Target, a NifB/NifX family molybdenum-iron cluster-binding protein from a Marinimicrobia bacterium: MIVCIPSDKNSLDSKVSDVFARCNYFIFFNTENSNVEIVDNSYKDSQSGAGVQATQLVIQKKAKAVIAKSVGPNAERIFSDSGIRIYKAVDGTVKDNIEKLIGNKLEEVSH

Starting design, a 64-residue minibinder: MSVFEELDDLMTEAFIAYLREARRIAAESGDKEAAEREIQRLNGVFLPIRAFLQGLAREEAKRQ

Co-folded model of the target and the binder:
């Protein structure tokens, strides 16, 4: 599956960003083939709607999971209704969190 | 809250309502692939509309 992680830098060695919609980059990782796509977040400076716009990107990229420290309430609703699961990020890198997801070691956020 | 933020909130509620309906129909049919196709179609409809509204909000902010 494809998982989306908000990242501070253009690298799997980066820290997971604190706020989903205000990150510098979205990293899309395919757990089946290890493919990585990194997308600049063009929404980070929007006055309103950044969270919703970010969720629409996640849907467009066909991700089935997000790893984040926090998401906004509208993003949470959209992910829930789109069948996209949210996992709570832990301290560490994007790569560390991906490995924990694959190992079923991340807590899923209930709605 | 500006008018553009209110419009954006209404667009968000409409989008969520349609997503929820697509999920409900898919659950009744058991066809996950149909649900995914409809979610992608709805997302493709709402993306350009939201981008347009965000553009209008950005132009209004410059006038302030």
């Amino acid at each position: 599956m494809i998982v989306c992680i908000p990242s501070d830098k253009n690298s799997l060695d980066s820290k997971v960003s604190d706020v989903f919609a205000r990150c510098n980059y979205f990293i899309f990782f395919n757990t089946e083939n290890s493919n990585v796509e990194i997308v600049d977040n063009s929404y980070k400076d929007s006055q309103s709607g950044a969270g919703v716009q970010a969720t629409q990107l996640v849907i467009q990229k066909k991700a089935k999971a997000v790893i984040a420290k926090s998401v906004g309430p509208n993003a949470e609703r959209i992910f829930s209704d789109s069948g996209i699961r949210i996992y709570k990020a832990v301290d560490g890198t994007v790569k560390d969190n991906i490995e924990k997801l694959i190992g079923n070691k991340l807590e899923e956020v209930s709605h | 809250m500006s008018v553009f933020e209110e419009l954006d909130d209404l667009m968000t509620e409409a989008f969520i309502a349609y997503l929820r309906e697509a999920r409900r129909i898919a659950a009744e049919s058991g066809d996950k692939e149909a649900a995914e196709r409809e979610i992608q179609r709805l997302n493709g409809v709402f993306l350009p509309i939201r981008a347009f509204l965000q553009g209008l909000a950005r132009e209004e902010a410059k006038r302030q």

The site lay across two helical stretches of the target, V52 to Q60 and N74 to S82, beside a loop at Q47 to G49. It offered a hydrophobic patch of V52, I59 and I78, bordered by glutamines and the charged R77 and D81, and the binder met it with two helices. All structures and binding changes here were computed predictions, and none was measured. Each variant was built on the best design so far, the incumbent, and compared with it.

In simulations of the complex, the A61F variant was predicted to bind about as favorably as the starting design. A61, near the end of the binder's second helix, only grazed the target's Q47, and the phenylalanine found no lasting partner. The position seemed too peripheral for extra bulk to matter, and alanine stayed.

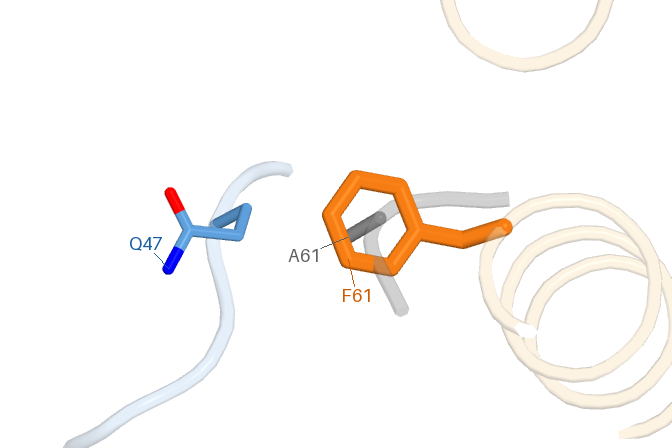
A61F near the target's Q47, with the old side chain gray, the new one orange and target residues blue. In every panel, a dashed line is a polar contact in that particular model; some don't hold up in repeat predictions, and the text doesn't count them.

R23T left the binder weaker in prediction. R23, on the first helix, had rested against the target's D81 and formed a salt bridge with it. The variant could not be placed reliably, but a short, neutral threonine presumably offered neither the reach nor the charge for that pairing.

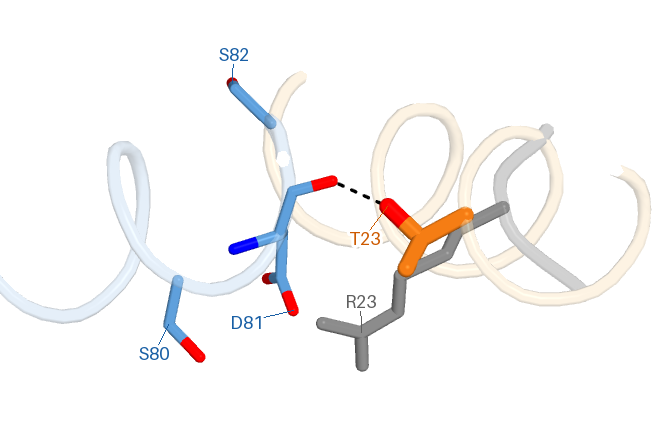
R23T beside the target's S80, D81 and S82.

Next came R50E, which greatly enhanced predicted binding. On the second helix, R50 had lain against the target's V52 and Q53 and hydrogen bonded to Q56. The glutamate hydrogen bonded to both Q53 and Q56, whose amides are good donors for a carboxylate.

The whole binder also shifted. Its F4 reached the target's Q47, its D8 hydrogen bonded to S48, and its R20 no longer sat near the like-charged R77. In exchange, the binder's T12 left V52 and its E36 lost a salt bridge to K64. The gain probably owed something to this reseating as well as to the glutamate's own bonds. This variant became the incumbent.

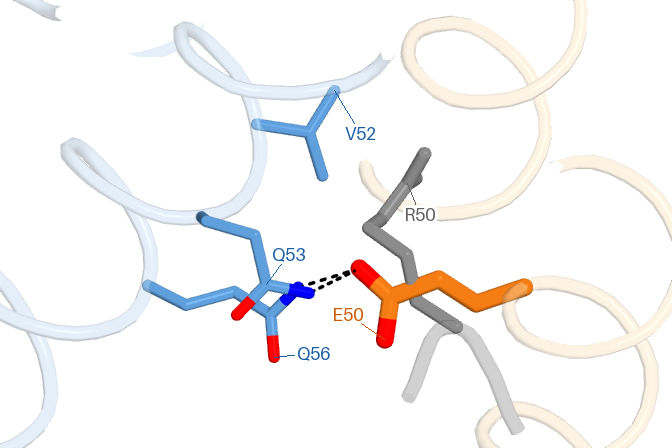
R50E with the target's V52, Q53 and Q56.

Predicted affinity following T12L and A57V together decreased. T12, on the first helix, had hydrogen bonded to the target's N74 while touching I78. Leucine added contact with V52 but had no hydroxyl for that bond. Position 57, on the second helix, merely brushed the target's loop with either side chain. The binder's F4 and D8 lost their hold on Q47 and S48, and new contacts with D81 and K64 apparently did not compensate. Neither replacement could be blamed separately.

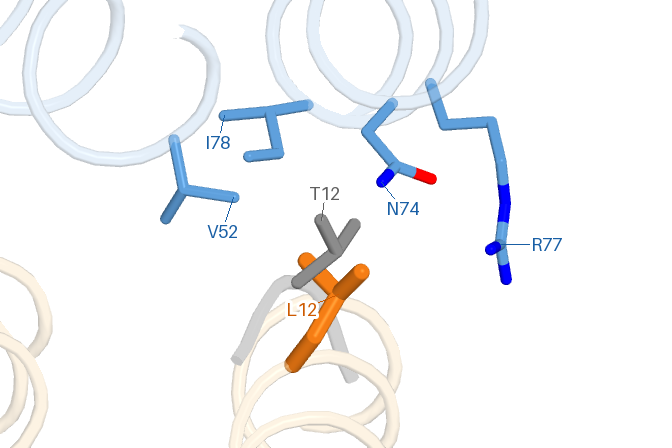
T12L among the target's V52, N74, R77 and I78.

The I16K variant was computed to bind far less favorably than the incumbent. I16 sat midway along the first helix, against the target's I78 and R77. No dependable arrangement emerged for the variant. Lysine likely both spoiled a hydrophobic contact and brought a positive charge up to the arginine.

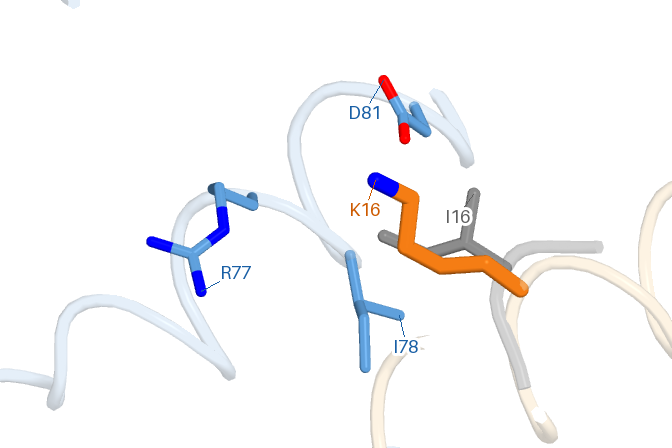
I16K facing the target's R77, I78 and D81.

F15L with R23K made for a much weaker predicted binder. F15, on the first helix, had spanned the target's V52, Q56, I59 and I78, and the smaller leucine fell short of I59. K23 kept the positive charge but did not hold the salt bridge to D81, while the binder's M11 slid from S48 to V52. Either replacement could have been costly, though the result with both threonine and lysine hinted that position 23 needed arginine's long reach.

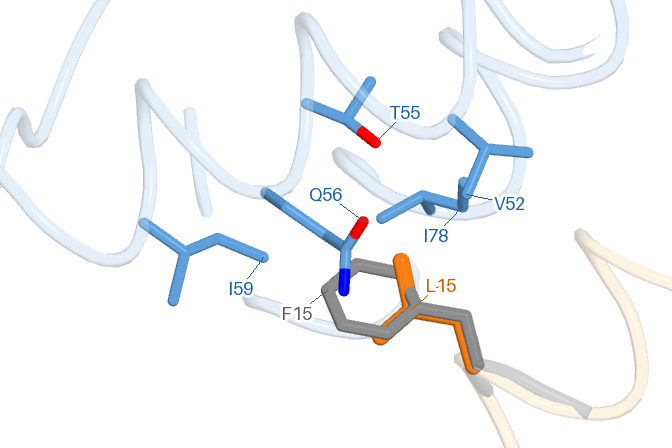
F15L over the target's V52, T55, Q56, I59 and I78.

L7F and Q54L were examined together, and they sharply diminished predicted binding. On the first helix, L7 had just skimmed the target's S48. On the second, Q54 had lain loosely near the target's Y43, S48 and Q53. The variant's placement was uncertain, and such faint contacts did not explain so large a loss or show which replacement caused it.

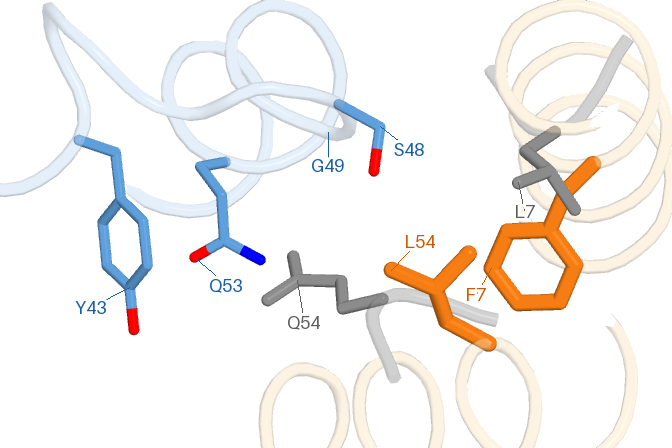
L7F and Q54L near the target's Y43, S48, G49 and Q53.

With E13D and F15Y, both on the first helix, computed affinity increased. The shorter aspartate kept the salt bridge to the target's R77, and tyrosine covered V52, Q56, I59 and I78 as phenylalanine had. The binder's T12 gained contact with R77 and its I16 with D81, while F4 let go of Q47. These conservative replacements may have settled the helix more snugly, but their contributions could not be separated. Both were carried into the new incumbent.

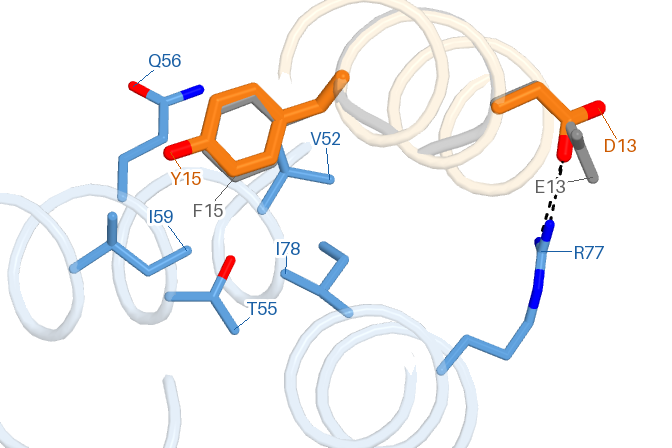
E13D and F15Y with the target's V52, T55, Q56, I59, R77 and I78.

In the modelled complex, the D8S variant bound far less favorably. D8, early in the first helix, had nestled against the target's loop, hydrogen bonding to S48 and the backbone of G49. With serine, the binder had no well-defined position. Serine can hydrogen bond too, but it is shorter and uncharged, and probably could not stand in for the carboxylate.

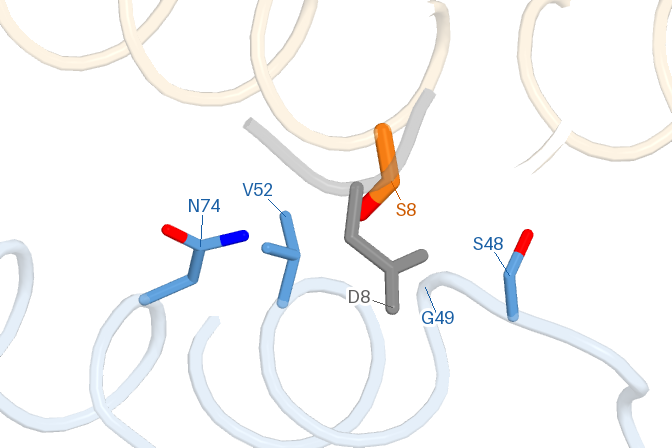
D8S beside the target's S48, G49, V52 and N74.

D9N left the binder about equally good in prediction. D9, on the first helix, had only marginal contact with the target's N74 and R77, whereas asparagine hydrogen bonded to N74. A bond at the edge of an interface competes with water, which may be why it brought no clear benefit. The incumbent kept its aspartate.

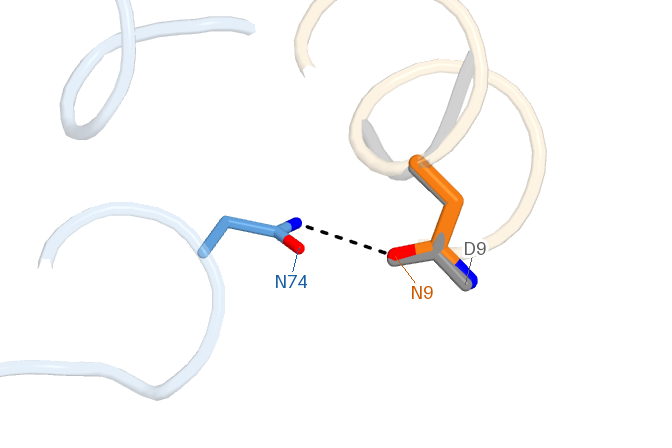
D9N next to the target's N74.

Then came L7Y, which greatly diminished predicted binding. Leucine had scarcely reached the target's S48, and tyrosine made no persistent contact with the target, although the binder's F4 regained Q47. The contacts did not account for the drop. Together with the earlier variant containing L7F, it suggested that an aromatic ring here disturbed how the binder folded or sat.

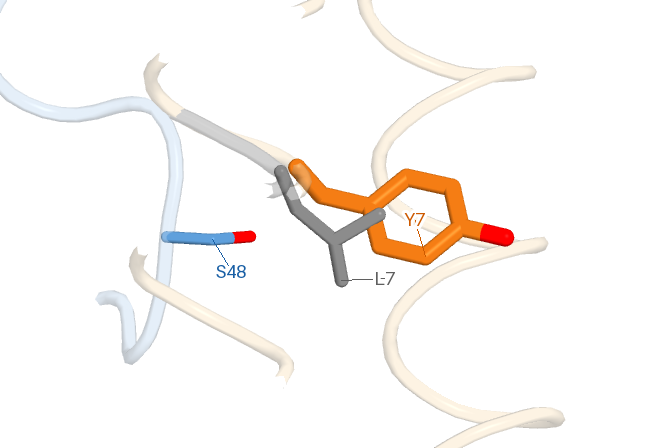
L7Y near the target's S48.

Expected affinity following D8S combined with M11I fell steeply. M11, a helical turn beyond D8, had lain against the target's S48 and G49, so both replacements altered the binder's grip on that loop. The variant could not be positioned with any certainty. Since D8S alone had already caused a large predicted loss, this showed only that isoleucine did not rescue it.

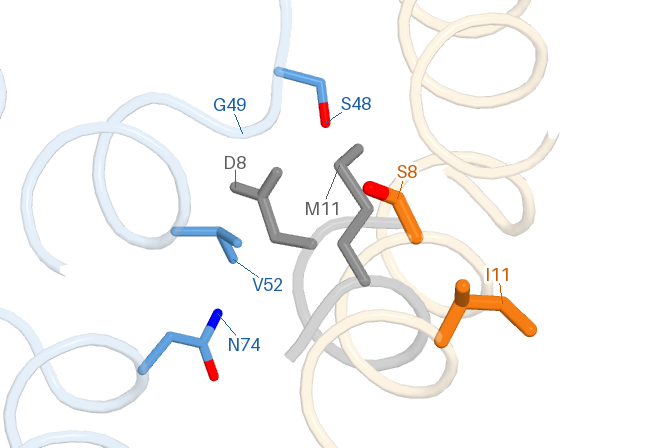
D8S and M11I, laid onto the earlier design's pose, with the target's S48, G49, V52 and N74.

Simulations predicted that the D8N variant would bind far less favorably than the incumbent, again without a reliable placement. Asparagine is nearly the size of aspartate, but trades a charged pair of acceptor oxygens for a neutral amide. With serine also faring badly, the likely lesson was that the target's S48 and the backbone of G49 called for the carboxylate itself.

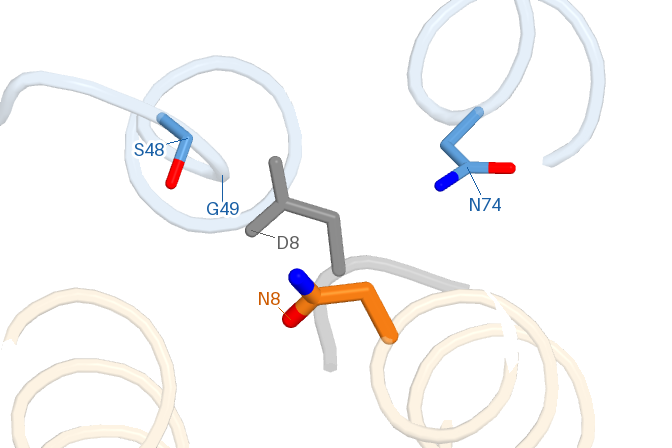
D8N beside the target's S48, G49 and N74.

D13G left a much weaker binder, according to the prediction. D13 had formed the salt bridge with the target's R77, as glutamate had before it, and the glycine variant had no convincing bound arrangement. Glycine removes the charge and also tends to destabilize helices, so both effects may have contributed.

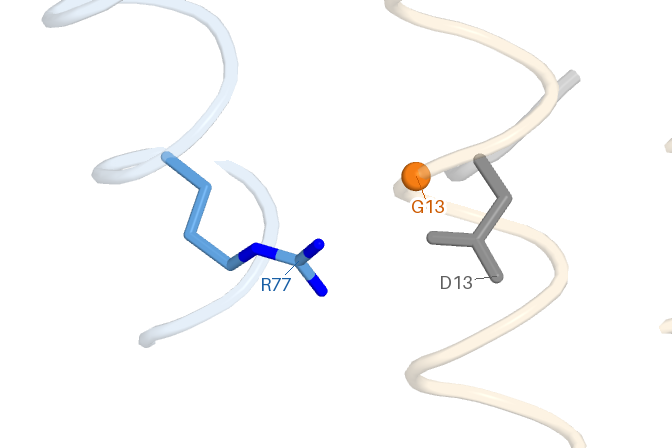
D13G opposite the target's R77.

L19F was examined next, and predicted binding was greatly reduced. L19, on the first helix, had touched the target's I59, and phenylalanine extended to Q56 and I78 as well. However, the binder's Y15 lost I59 and its M11 lost S48 and G49, even as Y15 and R23 picked up hydrogen bonds to Q53 and the backbone of D81. The ring seemed to win its own contacts by displacing others.

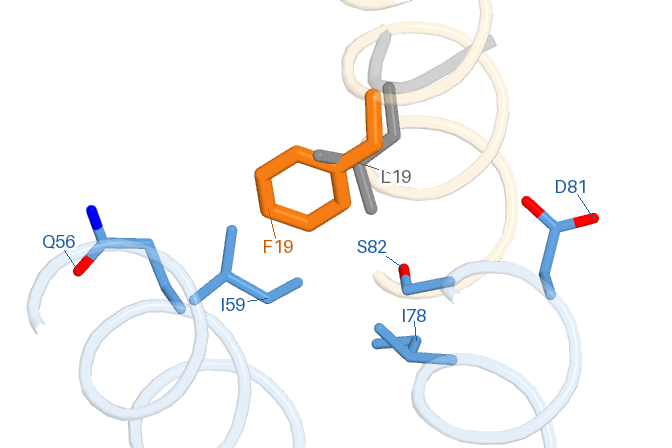
L19F among the target's Q56, I59, I78, D81 and S82.

Modelled affinity decreased after M11I and E50L. Isoleucine kept the contacts with the target's S48 and G49 and added V52. Leucine, unable to make the glutamate's hydrogen bonds to Q53 and Q56, only brushed Q53, and the binder's T12 lost contact with R77. Stripping polar partners from the glutamines was the more obvious explanation, though neither replacement was tested alone.

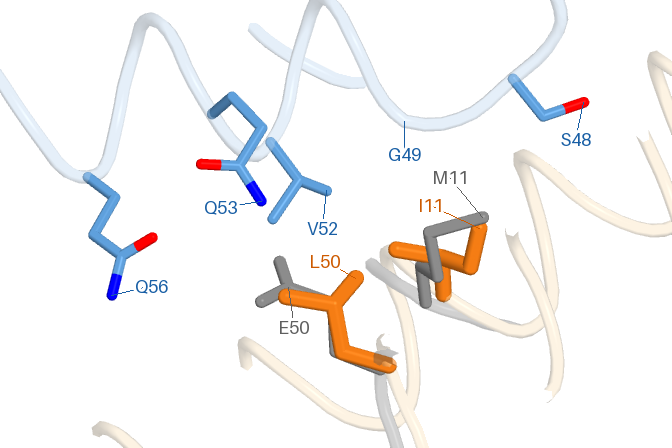
M11I and E50L with the target's S48, G49, V52, Q53 and Q56.

The N43Y variant was predicted to bind more favorably than the incumbent. N43, on the binder's second helix, had hydrogen bonded to the target's Q56 in the starting design but had no consistent contact in the incumbent. The longer tyrosine hydrogen bonded to both Q56 and Q60, apparently spanning a gap that asparagine could not. The binder's F46 also met Q56, its Q54 bonded to the backbone of S48, and its F4 returned to Q47. This variant became the incumbent.

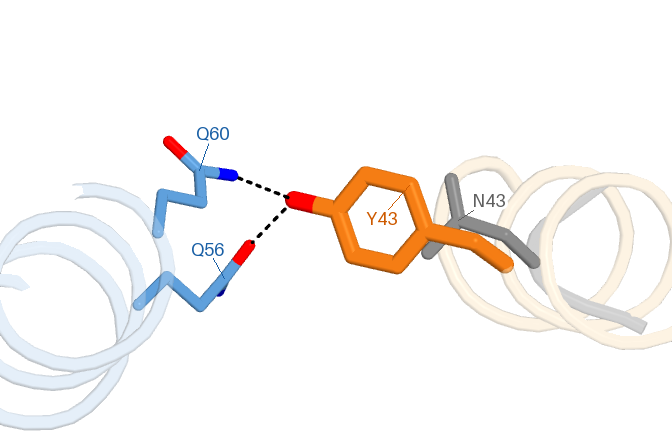
The binder's N43Y with the target's Q56 and Q60.

L19F, now on the design carrying N43Y, left a weaker predicted binder. Phenylalanine kept leucine's contact with the target's I59 and added S82. The binder's E50 gained a hydrogen bond to Q53, but its Q54 lost those to Q53 and the backbone of S48. The penalty was smaller than before, yet in both settings the larger side chain appeared to unsettle contacts some distance away.

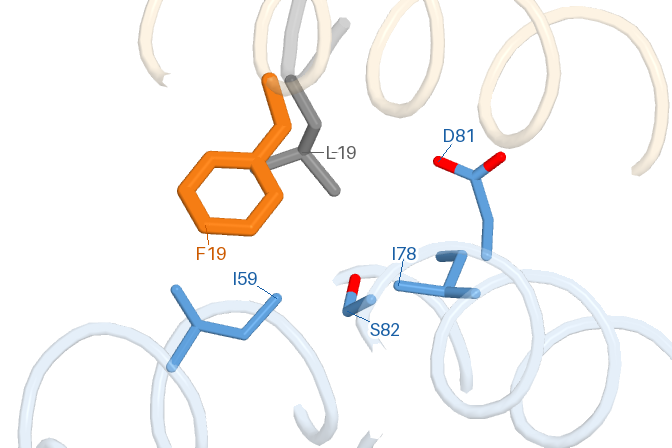
L19F near the target's I59, I78, D81 and S82.

The best design overall therefore carried E13D, F15Y, N43Y and R50E. It had a confidently modelled interface and was predicted to bind far better than the start.

Final sequence: MSVFEELDDLMTDAYIAYLREARRIAAESGDKEAAEREIQRLYGVFLPIEAFLQGLAREEAKRQ

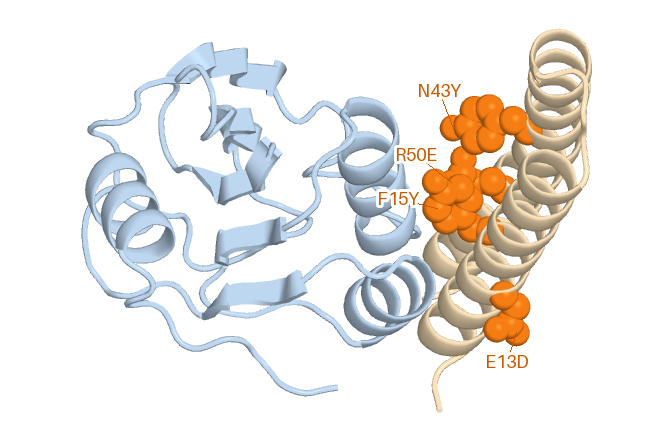
The final complex, with the target pale blue, the binder pale orange and the side chains that differ from the start as orange spheres.

The predictions favored a binder whose first helix covered the target's V52, I59 and I78 with an aromatic at 15, isoleucine at 16 and leucine at 19. Around that core they favored aspartate at 8 for the S48 and G49 loop, an acid at 13 for R77, and arginine at 23 for D81, which R20 also paired with. Threonine at 12, bonded to N74, and methionine at 11, against the loop, looked worth keeping, though they were only replaced alongside other residues. On the second helix, the target's Q53, Q56 and Q60 were best served by hydrogen-bonding side chains with enough reach, namely glutamate at 50 and tyrosine at 43.

The predictions argued against lysine at 16, aromatics at 7 or 19, and removing the charge at 8, 13 or 23. Positions 9 and 61 tolerated the replacements tried. Added bulk was favored where it reached a polar partner across a gap, and disfavored where it appeared to push the rest of the binder off its contacts.